# Designing a minibinder for a clostridial helix-turn-helix protein

The binder covers a largely helical surface of a helix-turn-helix domain protein from Clostridia, where lysines and arginines lie among nonpolar and polar side chains.

Target sequence: MKRTRLIEARKNAGLSLRQLAQQLGISKSLVVSIENCRCNPSWEVAQRLERFFGIPVGELLAVEPEQPASQGNRNQCLRGSSERPTR

Starting minibinder, 82 residues: QPKLEEVLDFALDMINYYKEEDDPDDRLEMEFEVGDFDVTLTFIKSSDTATIIIIDYSGSPPVTTTYTFRVDGNNLVLISVQ

Structure prediction before any mutation:
């Protein structure tokens, strides 16, 4: 399951995974995890996505409503580089 | 068994996703869960090698198994298990 709208927005902007990670202030592996629906971005990262792409973040992060219940769906990535909202 | 097959299917999907990216970084690392498995995937593009570490929390204490694969087309060829 993938966030196709987010992946397309990144590719249309001509960005690599690393470049988007730099724009968001997160690791490349966390970008991969967000794009593949393994975790959700923080509110700060979600806002950066919306401002950067000019697309409502709910649309960018939209997925098919077929997600099975799992422990990984707790609004944050379970592992890897953590997001640190400074605000 | 179904959890391991699900892990390997997802790992292949991520490897194929990453191979299509023109990212200069040779390494993809990600973590995910399948049932009671905590999984770490490491893929090295230059060697087509994937390492999959599974921590199985279904029992106590947790059991860790490390698989090493070579990626061959759309298949994972087992190299070692620890």
């Amino acid at each position: 399951m993938k966030r196709t709208r987010l992946i397309e927005a990144r590719k249309n902007a001509g960005l690599s995974l690393r470049q988007l990670a730099q724009q968001l202030g997160i690791s490349k592996s966390l970008v991969v995890s967000i794009e593949n629906c393994r975790c959700n971005p923080s509110w700060e990262v979600a806002q950066r996505l919306e401002r950067f792409f000019g697309i409502p973040v709910g649309e960018l992060l939209a997925v098919e409503p077929e997600q099975p219940a799992s422990q990984g769906n707790r609004n944050q990535c379970l592992r890897g580089s953590s997001e640190r909202p400074t605000r | 068994q179904p959890k391991l097959e699900e892990v390997l299917d997802f790992a292949l999907d991520m490897i194929n996703y990453y191979k299509e990216e023109d990212d200069p970084d040779d390494r993809l690392e990600m973590e995910f869960e399948v049932g009671d498995f905590d999984v770490t995937l490491t893929f090295i593009k230059s060697s087509d090698t994937a390492t999959i570490i599974i921590i199985d929390y279904s029992g106590s204490p947790p059991v860790t198994t490390t698989y090493t694969f070579r990626v061959d087309g759309n298949n994972l060829v087992l190299i070692s298990v620890q």

All structures and binding effects here come from computer modelling, not from experiment. The model cannot reliably place the starting design on the target. Each variant is built from, and compared with, the best design so far.

## 1. E21Q

Predicted binding is greatly improved by E21Q, which is kept. The binder now settles on the target, with Gln21 in its first helix hydrogen-bonding to target Arg10. The neutral amide apparently suits this site, though there is no reliable earlier pose to compare.

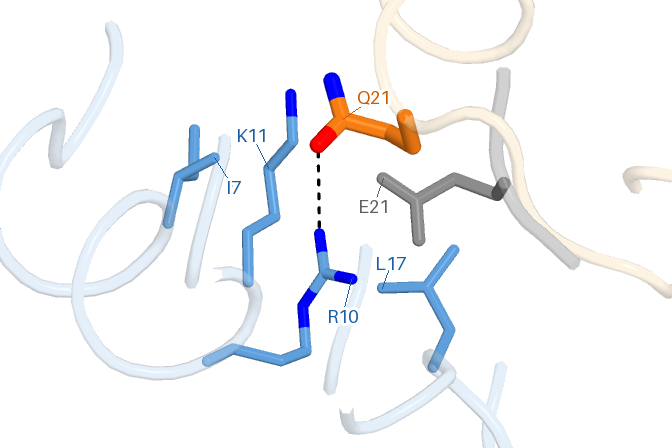
E21Q near target Ile7, Arg10, Lys11 and Leu17, with the old side chain gray, the new one orange and target residues blue. The close-ups each come from a single predicted structure, whose polar contacts are dashed; the discussion ignores those that don't recur across predictions.

## 2. R27N+S80K

R27N+S80K is expected to help, and both edits carry forward. Binder position 27, in the first strand, keeps its backbone hydrogen bond to target Lys28, while position 80, in the fifth strand, makes no lasting contact before or after. The contacts do not explain the gain.

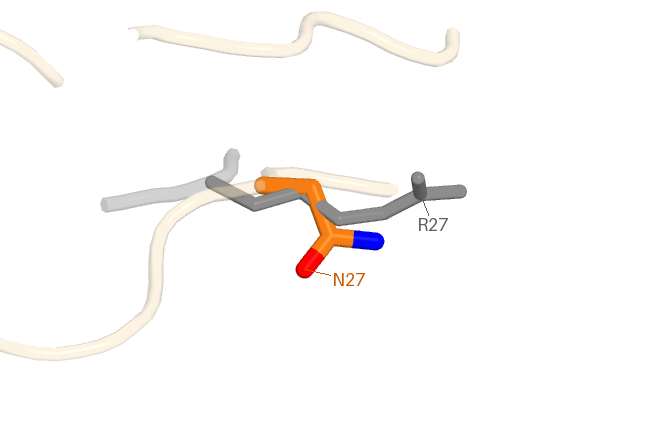
R27N, with no target residue near enough to draw.

## 3. D25E+L28F

By the model, D25E+L28F is much less likely to bind, so it is dropped. The binder's loop residue Asp25 forms salt bridges with target Arg18 and Lys28, which Glu25 loses here. In the strand, Leu28 rests against target Val32, whereas Phe28 only grazes target Lys28. Binder Pro24 and Met30 also lose contacts, suggesting that this whole stretch is displaced.

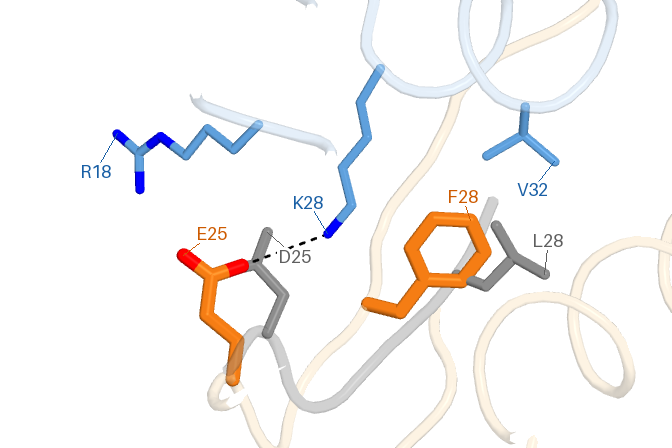
L28F and D25E beside target Arg18, Lys28 and Val32.

## 4. Y17Q

Y17Q sharply reduces predicted binding and is discarded. Tyr17, in the binder's first helix, lies against target Lys2, Val32 and Asn36 and hydrogen-bonds to Glu35. With glutamine, the model finds no dependable placement. An amide can hydrogen-bond, but probably cannot replace the ring's broad surface.

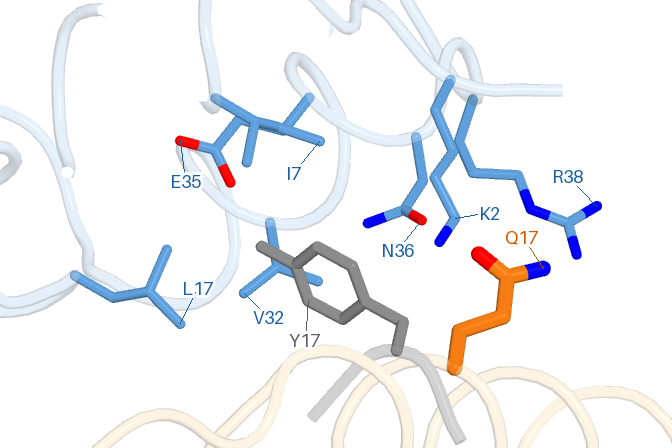
Y17Q among target residues including Lys2, Val32, Glu35 and Asn36.

## 5. M14T+D25E

With M14T+D25E, predicted binding improves, giving a new best design so far. In the binder's helix, Met14 presses against target Asn36, while the smaller Thr14 only brushes Asn36 and Val32. Neighboring Asp13 gains a hydrogen bond to target Asn36 and a salt bridge with Arg38, perhaps because it has more room, though binder Leu28 eases away from Val32.

Glu25 keeps the salt bridges to target Arg18 and Lys28 and also lies along Arg18. Neither edit can take sole credit, but this casts suspicion on Phe28 in variant 3.

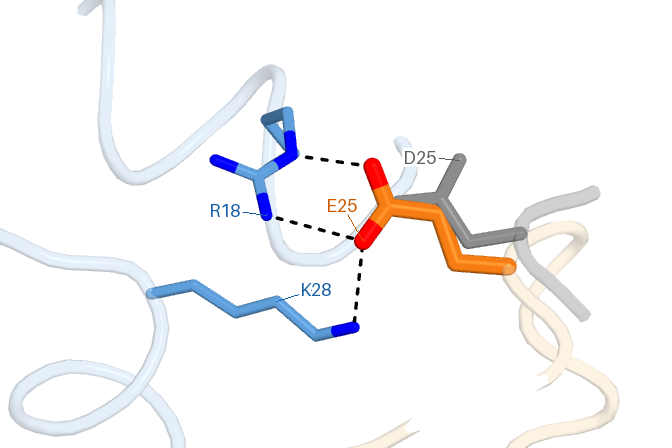
D25E beside target Arg18 and Lys28.

## 6. Q21E+N74G

Q21E+N74G is expected to hurt badly and is not kept. Binder Glu21 trades the hydrogen bond to target Arg10 for salt bridges with Arg10 and Lys11; loop position 74 has no stable contact either way. The binder shifts and, despite new bonds to target Lys2 and Arg38, loses links from its Asp13 to Asn36, Tyr17 to Glu35 and Glu20 to Lys2.

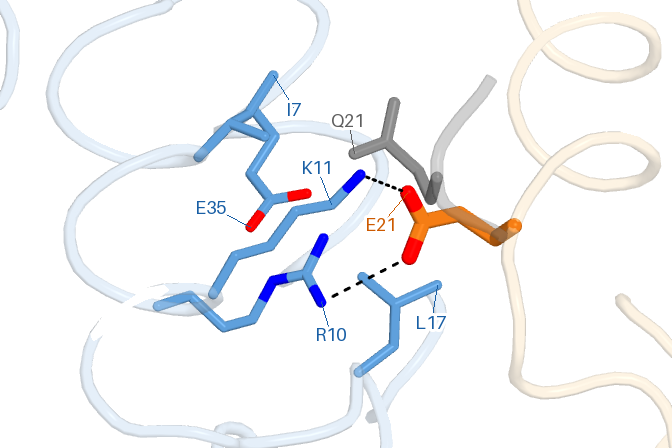
Q21E near target Ile7, Arg10, Lys11, Leu17 and Glu35.

## 7. E20W+E31H

Predicted binding falls steeply with E20W+E31H, so both edits are dropped. The binder's helix residue Glu20 pairs with target Lys2, while Trp20 finds no steady partner. In the strand, His31 replaces faint contacts with a backbone hydrogen bond to target Ser29. The binder moves, and its Asp13 abandons target Asn36 and Arg38 for Lys2. Losing the charge at position 20 may contribute.

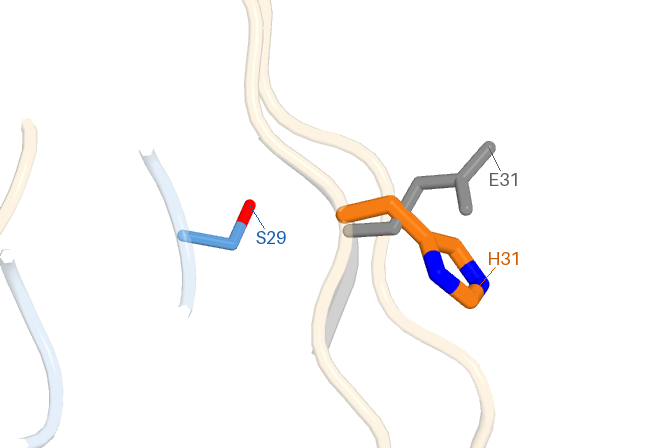
E31H near target Ser29, with the earlier binder overlaid on the new pose.

## 8. Q21E

Q21E alone makes binding much less likely, by the model, and Gln21 stays. Glu21 again forms salt bridges with target Arg10 and Lys11, the binder shifts, and the same links from binder Asp13, Tyr17 and Glu20 disappear. This edit is therefore enough to account for variant 6. An attractive charge pair can apparently cost more than it gains if it pulls the helix out of position.

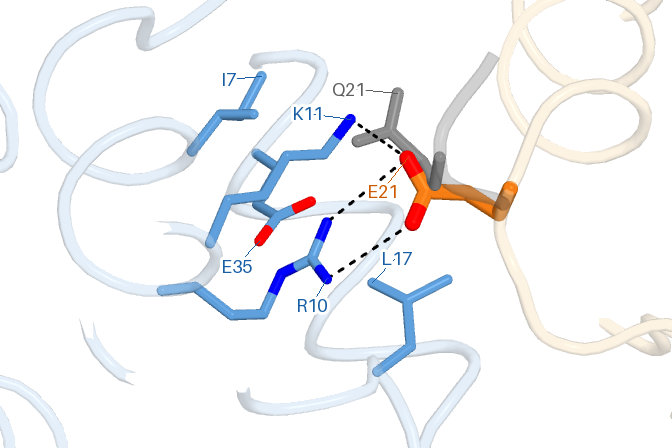
Q21E with target Ile7, Arg10, Lys11, Leu17 and Glu35 around it.

## 9. L28P

L28P is expected to hurt severely and is set aside. Binder Leu28 has only light contact with target Lys28 and Val32, yet proline leaves the complex without a reliable arrangement. Proline lacks a backbone NH and restricts the chain, so it may distort the strand here.

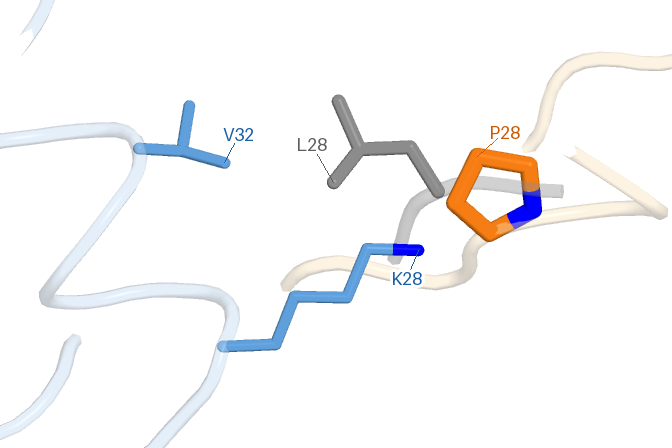
L28P overlaid on the earlier pose, near target Lys28 and Val32.

## 10. T14M+N27K

For T14M+N27K, predicted binding is greatly reduced, and neither edit is retained. Binder Met14 again presses on target Asn36, and Lys27 preserves the backbone bond to target Lys28. Binder Asp13 loses Asn36 and Arg38, and Glu20 loses Lys2. This mirrors variant 5, suggesting that methionine crowds out Asp13, although the added positive charge could also matter.

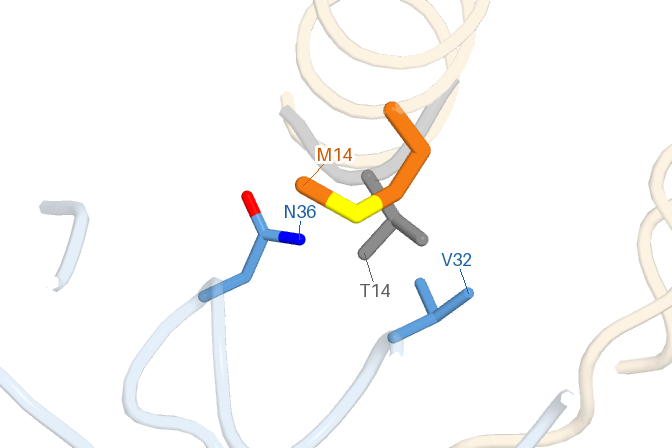
T14M beside target Val32 and Asn36.

## 11. F10Y+Q21F

The model finds F10Y+Q21F far less likely to bind, and it is discarded. In the binder's helix, Phe10 leans on target Arg38, while Gln21 bonds to Arg10 and touches Leu17. The variant cannot be placed reliably. Phenylalanine cannot supply glutamine's hydrogen bond, but the new hydroxyl at position 10 may share the blame.

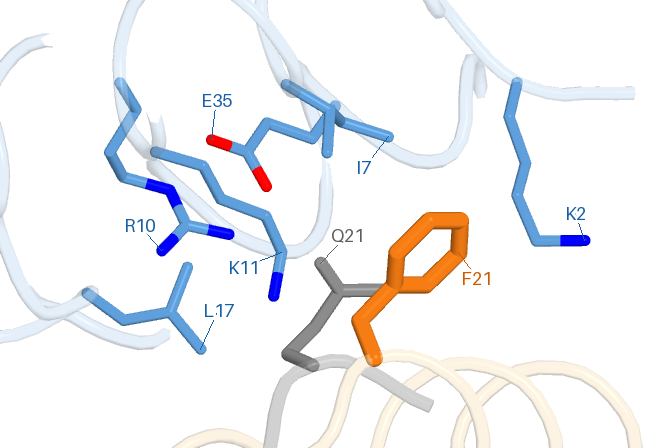
Q21F among target residues including Arg10, Lys11 and Leu17.

## 12. Y17K+F32W

Y17K+F32W brings a large reduction in predicted binding and is dropped. Binder Tyr17 spans target Lys2, Val32, Glu35 and Asn36, and the strand's Phe32 meets target Leu78. After the edits, no dependable pose remains. Lysine could in principle pair with Glu35, but as in variant 4, removing the ring probably costs too much. Tryptophan's share is unknown.

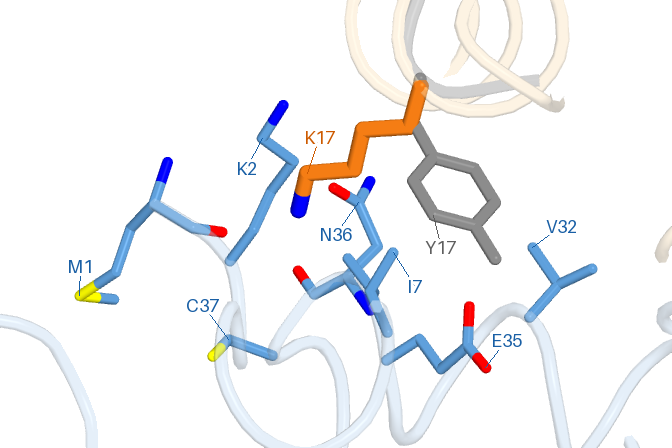
Y17K overlaid on the earlier pose, near target Lys2, Val32, Glu35 and Asn36.

## 13. E20Q+E33Q

E20Q+E33Q is expected to hurt greatly, so both glutamates stay. Binder Gln20 offers target Lys2 a hydrogen bond in place of a salt bridge. In the strand, Gln33 loses glutamate's salt bridge with target Arg79 and only skims residues near the target's C-terminus. The pose shifts, suggesting that one or both charges help hold it.

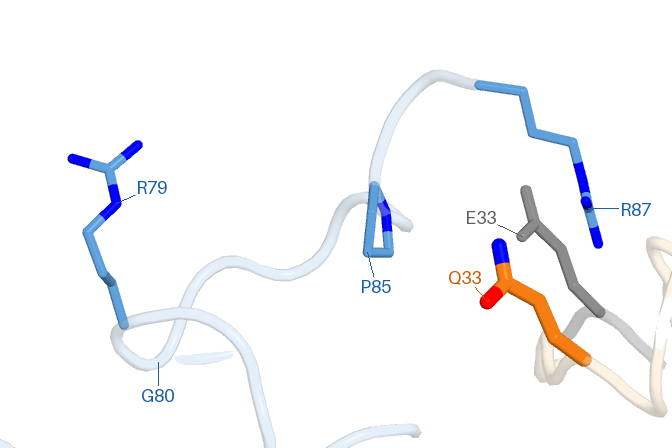
E33Q near target Arg79, Gly80, Pro85 and Arg87.

## 14. D23R+N27D

Predicted binding is much reduced by D23R+N27D, which is not carried forward. The binder's loop residue Asp23 hydrogen-bonds to the backbone of target Leu17 and forms a salt bridge with Lys28, whose backbone-bonded partner on the binder is Asn27. The variant has no trustworthy placement. Arginine at position 23 would likely repel Lys28, though Asp27 is not tested separately.

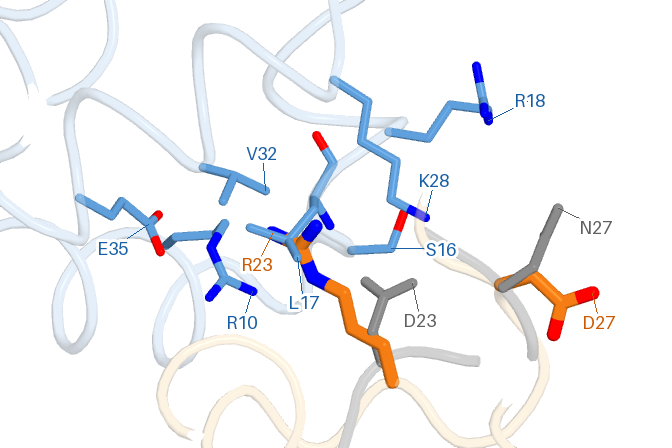
D23R and N27D overlaid on the earlier pose, near target Leu17, Arg18 and Lys28.

## 15. T14V+E25Q

By the model, T14V+E25Q is far less likely to bind, and it is set aside. Binder Thr14 makes only light contact with target Val32 and Asn36, while Glu25 pairs with Arg18 and Lys28. The edits preserve size but remove a hydroxyl and a charge, and the pose becomes uncertain. The lost salt bridges are a plausible cause, without clearing valine.

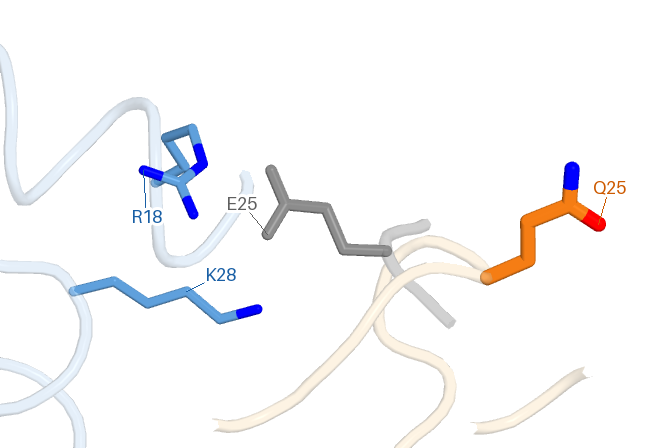
E25Q overlaid on the earlier pose, beside target Arg18 and Lys28.

## 16. E31P

E31P improves predicted binding and is kept. Binder Glu31 grazes target Ser29, Gly80 and Ser81; Pro31 grazes only Ser29. These contacts do not explain the gain, though proline may stiffen this part of the strand in a useful shape.

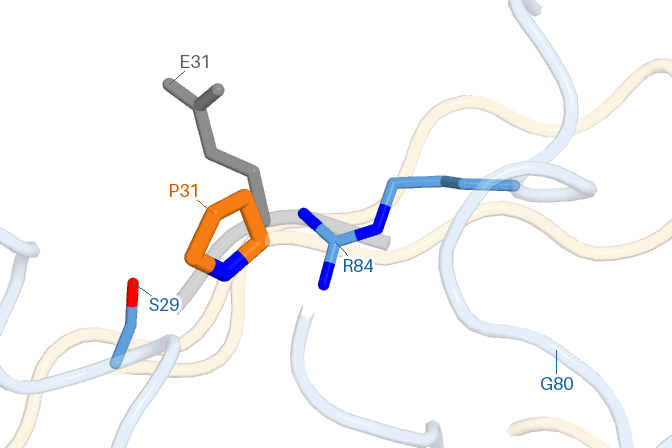
E31P near target Ser29, Gly80 and Arg84.

## What this target wants from a binder

Variant 16 is the best overall, carrying M14T+E21Q+D25E+R27N+E31P+S80K. Its predicted binding is far better than the start's, and its interface is modelled with confidence.

Final sequence: QPKLEEVLDFALDTINYYKEQDDPEDNLEMPFEVGDFDVTLTFIKSSDTATIIIIDYSGSPPVTTTYTFRVDGNNLVLIKVQ

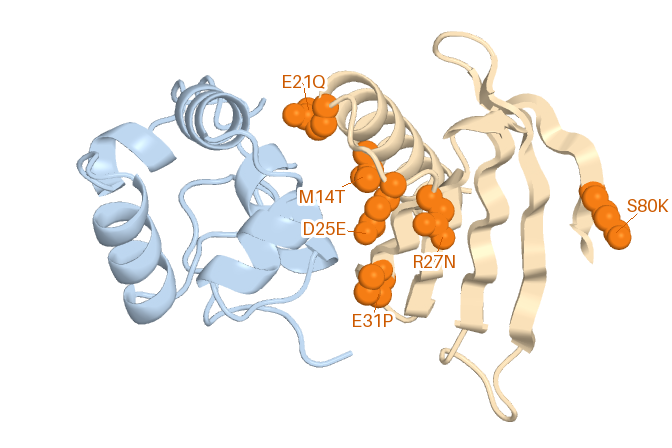
The final complex, with the target pale blue, the binder pale orange and side chains that differ from the start as orange spheres.

The predictions favor a binder helix with aromatic Tyr17 against target Val32, Glu35 and Asn36, and neutral Gln21 bonding to Arg10. Binder Phe10 and Tyr18 add ring contacts with target Arg38 and Leu17, respectively, and small Thr14 appears to leave Asp13 room to reach Asn36 and Arg38.

They also favor acidic binder residues facing basic target ones: Glu20 at Lys2, Asp23 at Lys28, and Glu25 at Arg18 and Lys28. Along the binder's strand, Asn27 supplies a backbone bond, Met30 covers target Ser29, Val32 and Ser33, and proline suits position 31.

In the binder, the predictions argue against glutamate at 21, proline at 28 and losing the ring at 17. Paired edits also suggest avoiding bulk at 14 or 28, and neutralizing or reversing the charges at 20, 23 and 25.